# Side-chain replacements in a nanobody against 2-isopropylmalate synthase

The target is 2-isopropylmalate synthase from Enterobacteriaceae, possibly a single domain of it.

Target sequence: MARIKTAPRQLLDYRTESQADGSLQLWARIQTQDGVITLQGKGNGLLSAAADAIKSRFALTLSIEDYHEHTLGRHSESRSAAYIRCIFRQGASHWGTGIDNDVSRASLQALLNALPVG

Starting nanobody, numbered sequentially along the chain: QVQLVESGGGLVQPGGRLRLSCAASGFTDPILIMQWYRQSPGTERELVAAIPVEEGITDYGDSVKGRFTISRDNAKTTVYLEMNSLKPEDTATYYCSALDDLGEYWGRGTQVTVSS

Co-folded model of the target and the binder:
């Protein structure tokens, strides 16, 4: 059975700043079906700041329960694969995956891909 | 062409066992996670089990934990679901799903019916 391959939320770029209290501020630009949006969030690390941004922008309840990464490819090119499992309201669980040359970008994309469609 | 083919469903008595298989083929990108979902008429699909490709960390729905086991044949890109202590509440169409970095792919499903 064929399924339409879609990336409803694609990371364009992001930046971070360390705060005086040791927390991390995140800004990320995301391509969506309706255009480019900006997310802002704060946390004790990249993924927690991203989760905070997602909760705020999409009004979601979520927690990151699992994170894994490894290198893909060999010899001449390598990329990072990231896997993130999120738990949502009522205990619903979904994995998201991402691949990028930059592991941070792979992780952020995996988080976006773990979100409910729609 | 990407295909996910489930097999192994059927009719079984309460307390019985079944083993489902899902064979994946036609993928051009790496499969990162393989999963089983199930759906009864009038309900939404629910996660039964998931297994990431890198490693043995497995995930189970609360209602099947301890009774079902997901595993993978590394040589053939096949995922299995061992179903033990089956209950009438496990009656559903079981769907195989695979995730790559581009999206989710679904099989056609296999029926499991648990009845006296």

All structures and effects on binding described here were computed, and none has been tested by experiment.

## P52I, E55T and D101E

The first candidate combined P52I and E55T in CDR2 with D101E in CDR3, and was predicted to bind far better than the starting nanobody. P52 had only grazed target Y83, whereas isoleucine lay against target H68, Y83 and W95. T55 met target H70, where E55 had found no steady partner. E101, one methylene longer than aspartate, kept the contact with target I99 and added a salt bridge to target R79.

Elsewhere, binder D59 gained a hydrogen bond to target W95, while binder L32 left target Y83 and binder E104 lost a hydrogen bond to target H94. Fuller aromatic packing and the new charge pair plausibly both helped, although their shares could not be separated. This candidate became the working design.

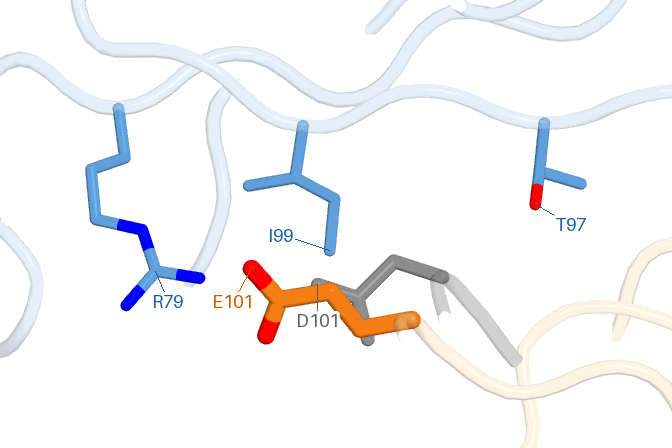
D101E with target R79, T97 and I99, showing the old side chain in gray, the new one in orange and target residues in blue. These views use one predicted model apiece and draw its polar contacts as dashes; only those that persist from model to model count as bonds in the text.

## D100E

D100E, in CDR3, was predicted to be neutral. Aspartate and glutamate alike only brushed target T97, so lengthening the acid gained it no partner. The working design kept D100.

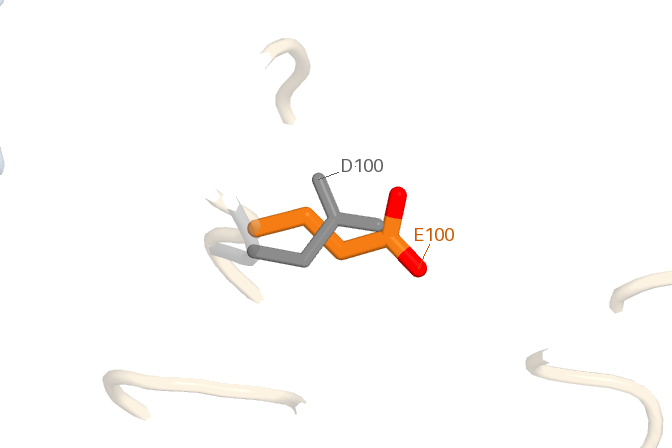
D100E, with no target residue near enough to be drawn.

## D59E

Predicted binding was weaker with D59E in CDR2. D59 had rested against target R85 and W95, forming a salt bridge with the former and a hydrogen bond with the latter. Glutamate still touched W95 but lost that bond and its hold on R85, while remaining near the like charge of target D66. Charge alone was apparently insufficient without the right reach, and D59 was retained.

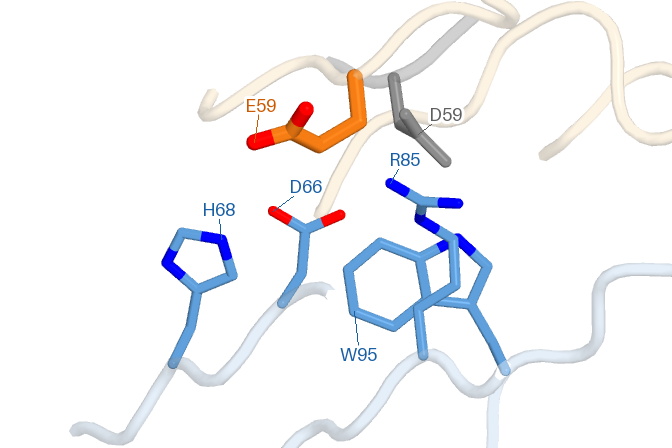
D59E with target D66, H68, R85 and W95.

## I33P

The CDR1 replacement I33P was predicted to be strongly deleterious. Isoleucine had spanned target Y83, W95 and T97, but proline reached only Y83. Binder Y37 also lost a hydrogen bond to the backbone of target S93, and new contacts from binder L32 to target L72 and Y83 did not compensate. Proline's compact ring probably covered too little of this strand surface, and may also have constrained the loop. I33 stayed.

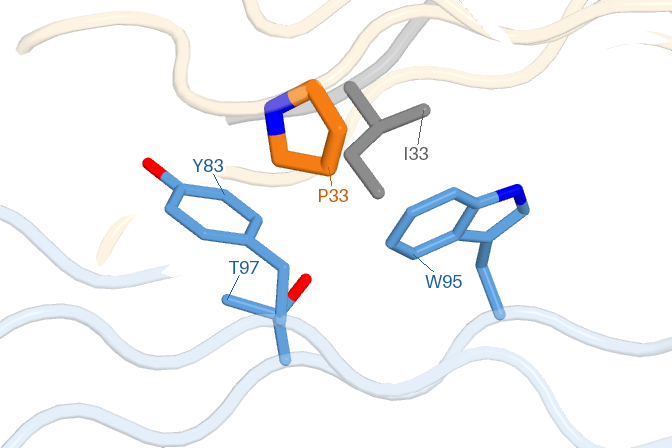
I33P with target Y83, W95 and T97.

## I52Y

With I52Y, the candidate was expected to be a much weaker binder. Isoleucine had fitted among target H68, Y83 and W95, whereas the tyrosine variant could not be placed reliably on the target. No new contacts could therefore be interpreted, but a large, rigid ring may have exceeded the space available. The working design kept I52.

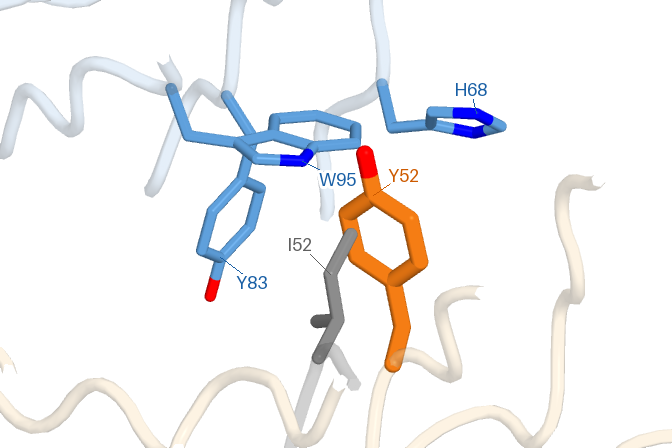
I52Y with target H68, Y83 and W95.

## L32P

L32P, in CDR1, was predicted to be very harmful. Leucine had touched target T97 and I99, and proline kept only T97. The losses spread: binder I33 left T97, binder Y37 lost its bond to the target S93 backbone, and binder E101 lost its salt bridge to target R79. Binder L102 did gain a backbone hydrogen bond with target A7, but the pattern suggested that leucine helped seat the surrounding loops. It was retained.

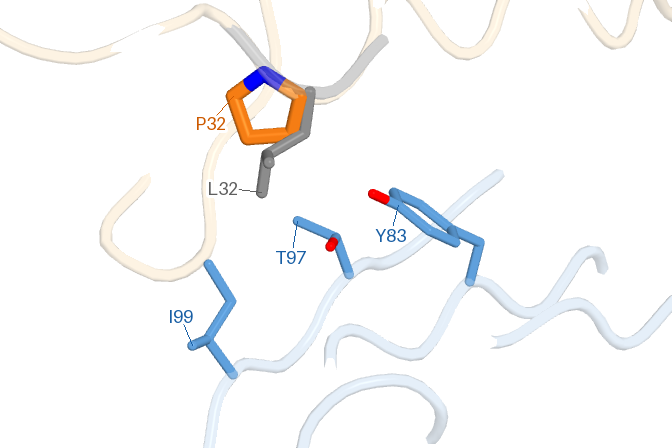
L32P with target Y83, T97 and I99.

## A50R, T55E and E104D

A candidate carrying A50R and T55E in CDR2 and E104D in CDR3 was predicted to bind far worse. In the working design, A50 lay against target W95, T55 met target H70, and E104 shared a backbone hydrogen bond with target K5. The candidate had no dependable modeled placement. A long, charged arginine might have crowded W95, but no replacement could be singled out, and none was kept.

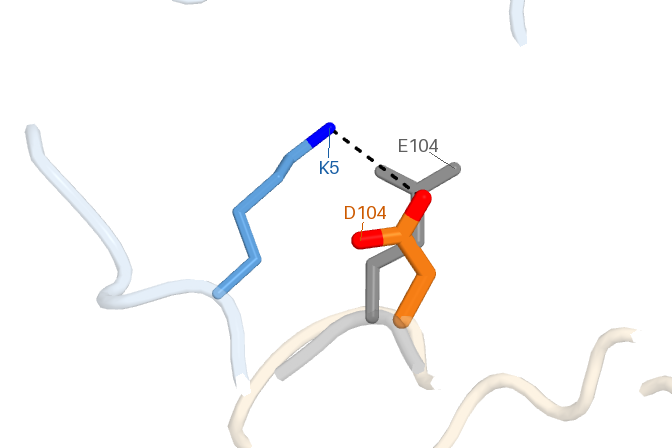
E104D with target K5.

## I57H

I57H, in CDR2, was predicted to be harmless but no improvement. Histidine preserved isoleucine's contact with target H68 and added a hydrogen bond to it. Such a bond may gain little when both partners must give up water to form it. I57 remained in the working design.

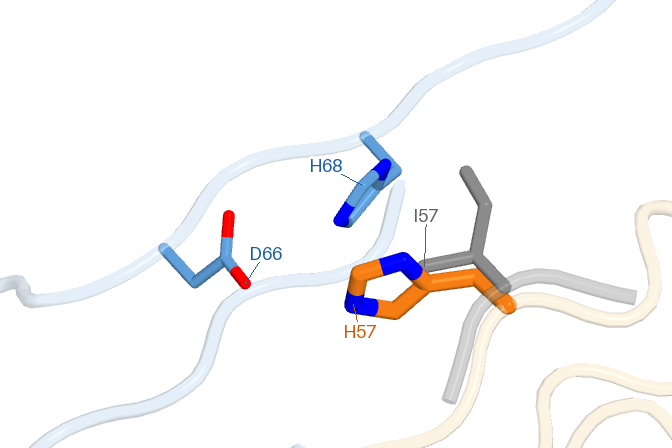
I57H with target D66 and H68.

## L32Y, D59A and G103L

Predicted binding was much weaker when L32Y, D59A and G103L were made together. Y32 kept target I99 but exchanged target T97 for Y83. A59 only skimmed target D66 and W95, giving up the salt bridge to target R85 and the hydrogen bond to W95. In CDR3, L103 reached target I4, where glycine had lightly touched target K5.

Binder E104 gained contact with K5, while binder E101 lost its salt bridge to target R79. The lost charge pairs offered a plausible explanation, though the damage could not be assigned to one replacement. The working design was unchanged.

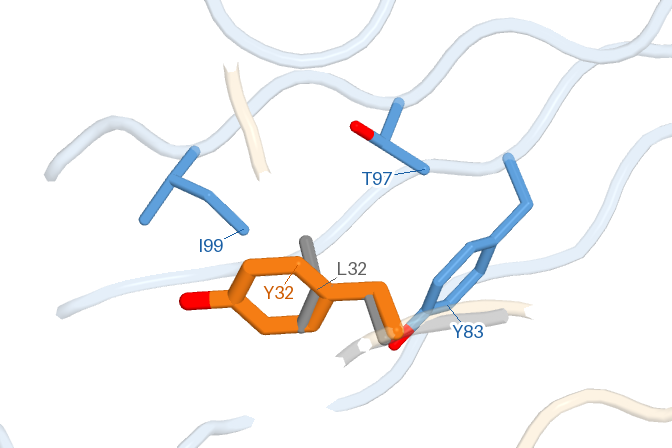
L32Y with target Y83, T97 and I99.

## E54Y

The CDR2 replacement E54Y was predicted to be beneficial. Glutamate had lain against target H70, and tyrosine covered both H70 and target L72, although binder T55 lost its own contact with H70. A broad aromatic ring probably suited this histidine and leucine surface better than a carboxylate did. Y54 entered the working design.

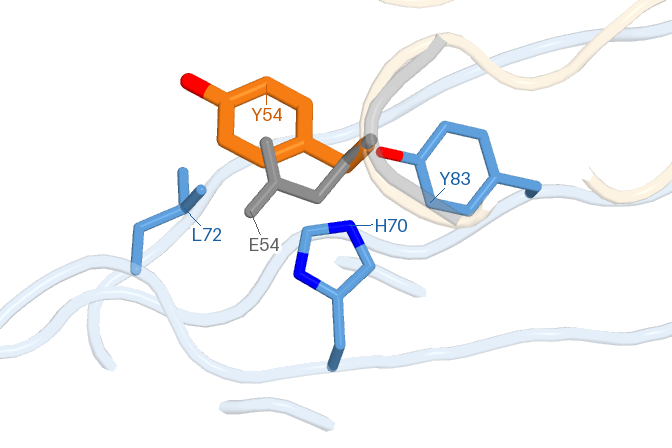
E54Y with target H70, L72 and Y83.

## E104T

E104T, in CDR3, was predicted to be helpful. Threonine kept the backbone hydrogen bond with target K5 but lacked a hydrogen bond to target H94 that glutamate made in the current working design. Binder Q3, in the framework, gained contact with target M1.

These contacts did not fully explain the gain. Threonine's β-branched side chain favors an extended backbone, which may have supported pairing with the target strand. T104 was carried forward.

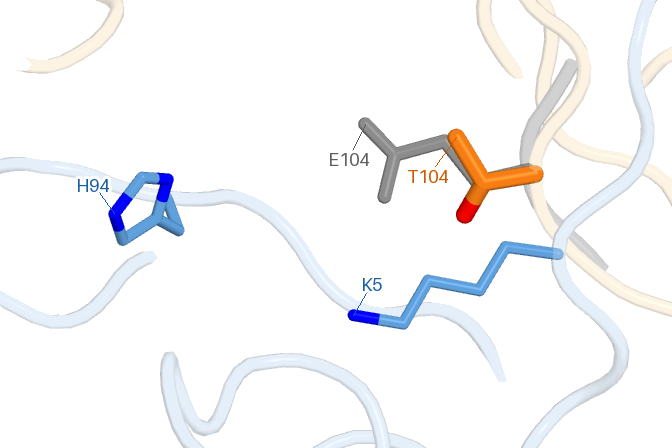
E104T with target K5 and H94.

## G103T

The candidate with G103T was expected to be a weaker binder. Glycine had lightly touched target K5, T6 and A7, and threonine made similarly faint contact with target I4, K5 and T6. Binder A50 gained contact with target W95, and the binder D100 backbone bonded to target T97. However, binder V2 lost its backbone hydrogen bond with target A2, and binder Q3 and L4 parted from target M1 and A2, respectively. A side chain at 103 may have disturbed the alignment of the two N-termini, and glycine was kept.

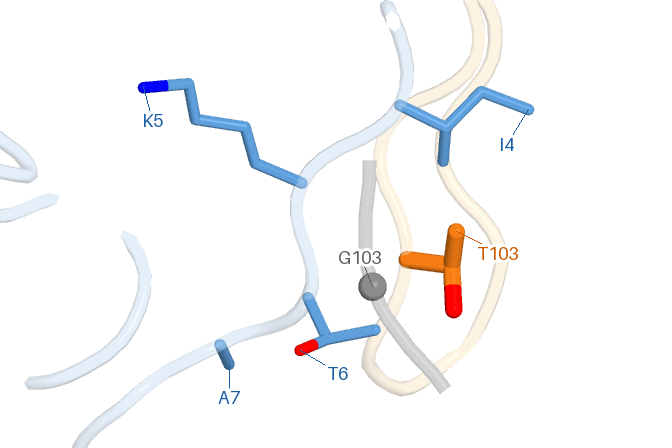
G103T with target I4, K5, T6 and A7.

## I52T

I52T was predicted to bind worse. Of isoleucine's partners, target H68, Y83 and W95, threonine retained only Y83. New contacts from binder L32 to target A81, and from binder L99 to target W95 and G96, did not make up the difference. Threonine was probably too small and polar for the site, just as tyrosine had seemed too large. I52 stayed.

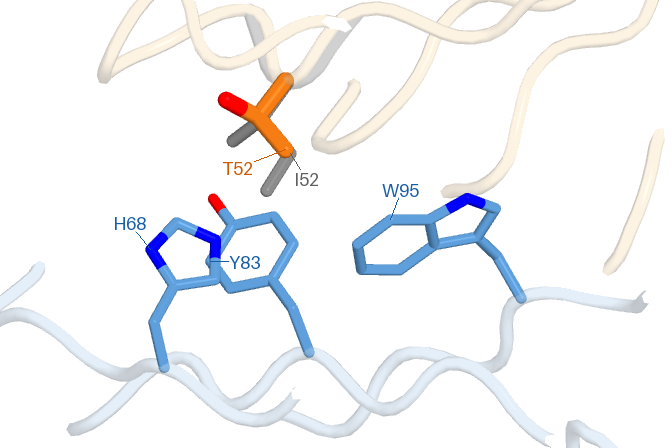
I52T with target H68, Y83 and W95.

## L99G

L99G, in CDR3, was predicted to be highly deleterious. Leucine had rested on target T97, but glycine made no lasting contact and the nanobody shifted on the target. Binder V2 and L4 lost their interactions with target A2, and binder I33 left target Y83, although binder L47 reached target W95. Removing the side chain probably took away a support and made the loop more flexible. L99 was retained.

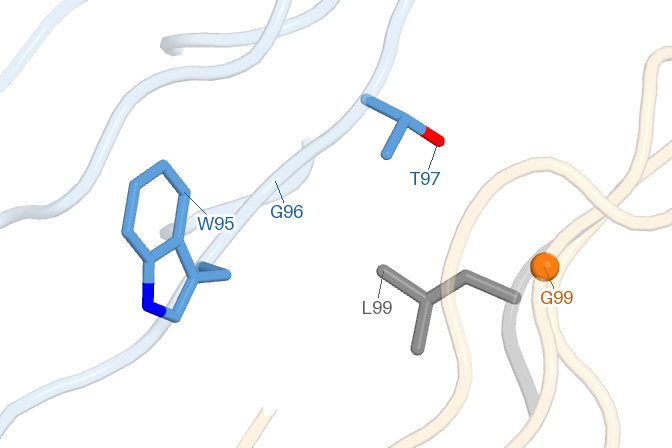
L99G with target W95, G96 and T97.

## G103D

With G103D, predicted binding was weaker. Aspartate lay against target K5 without forming a salt bridge, replacing glycine's light touch on target K5, T6 and A7. The binder D100 backbone gained a bond to target T97, but backbone bonds from binder V2 to target A2 and from binder L102 to target A7 disappeared, as did binder Q3's contact with target M1. As with threonine, the added side chain seemed to disturb pairing along the target's N-terminal segment. G103 remained.

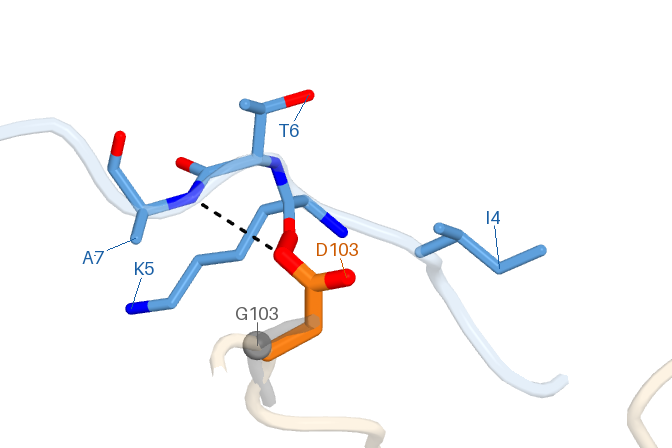
G103D with target I4, K5, T6 and A7.

## Q35W, I52V and T104L

Together, Q35W in CDR1, I52V and T104L were predicted to be very harmful. Previously, Q35 had grazed target W95, I52 had nestled among target H68, Y83 and W95, and T104 had paired with the target K5 backbone. No trustworthy arrangement emerged for the candidate. Tryptophan might have crowded the interface, valine underfilled its site, or leucine weakened the strand pairing, but these possibilities could not be distinguished. None of the replacements was adopted.

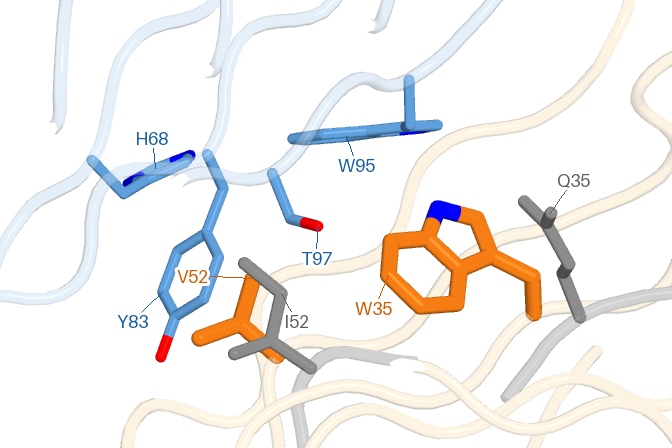
I52V and Q35W with target H68, Y83, W95 and T97.

## L102Q

The effect of L102Q, in CDR3, was predicted to be neutral. Both residues formed the same backbone hydrogen bond with target A7, an interaction that apparently did not need a hydrophobic side chain. The working design kept L102.

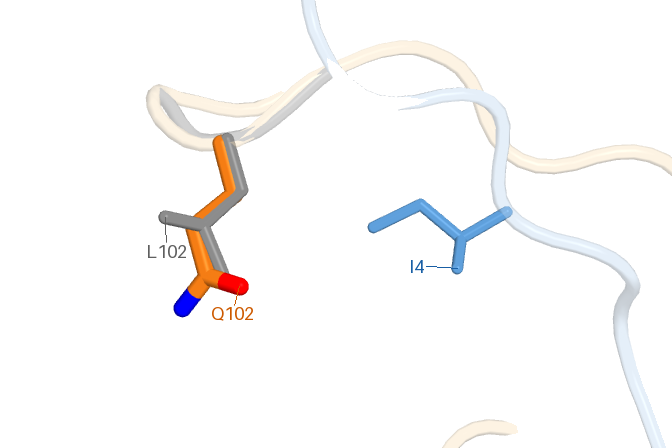
L102Q with target I4.

## Q35K

Q35K was predicted to bind far worse. Lysine, like glutamine, made only marginal contact with target W95, so the direct contacts did not explain the result. Elsewhere, binder Y37 lost its packing and hydrogen bond with target H94, and binder Q3 left target M1. Lysine's length or charge may have unsettled the neighboring framework. Q35 was retained.

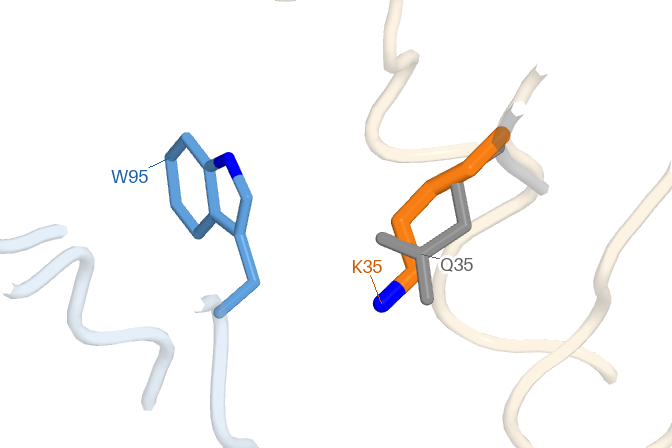
Q35K with target W95.

## The resulting design

The best design overall carried P52I, E54Y, E55T, D101E and E104T. It was predicted to bind far better than the starting nanobody, and its interface was modeled with confidence.

Final sequence: QVQLVESGGGLVQPGGRLRLSCAASGFTDPILIMQWYRQSPGTERELVAAIIVYTGITDYGDSVKGRFTISRDNAKTTVYLEMNSLKPEDTATYYCSALDELGTYWGRGTQVTVSS

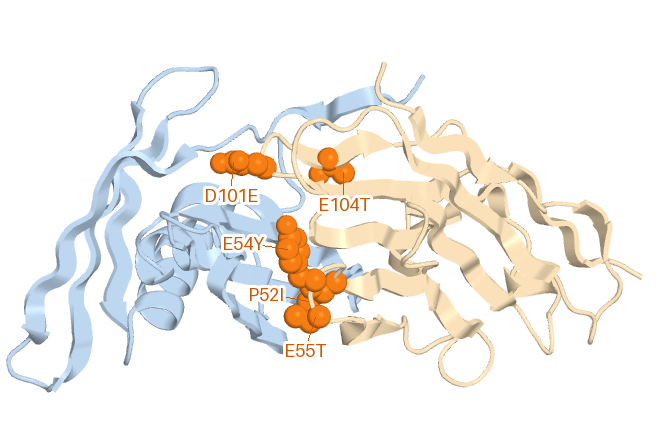
The whole final complex, with the target in pale blue, the binder in pale orange and side chains that differ from the start as orange spheres.

## What the predictions favored

The predictions favored aliphatic side chains of moderate size against the target's strands: binder I33 and I52 around target Y83 and W95, binder L32 at target T97 and I99, and binder L99 at T97. An aromatic residue at binder 54 suited target H70 and L72. Acids flanked this surface, with binder D59 pairing with target R85 and binder E101 with target R79, although the benefit of E101 was never isolated.

Along the target's N-terminal segment, the models favored backbone pairing through binder V2, L102, T104 and W106, with glycine at 103 and threonine at 104. Binder positions 57, 100 and 102 tolerated the replacements tried without a predicted gain. The predictions argued against proline at binder 32 or 33, tyrosine or threonine at 52, a longer acid at 59, glycine at 99, lysine at 35, and added side chains at 103.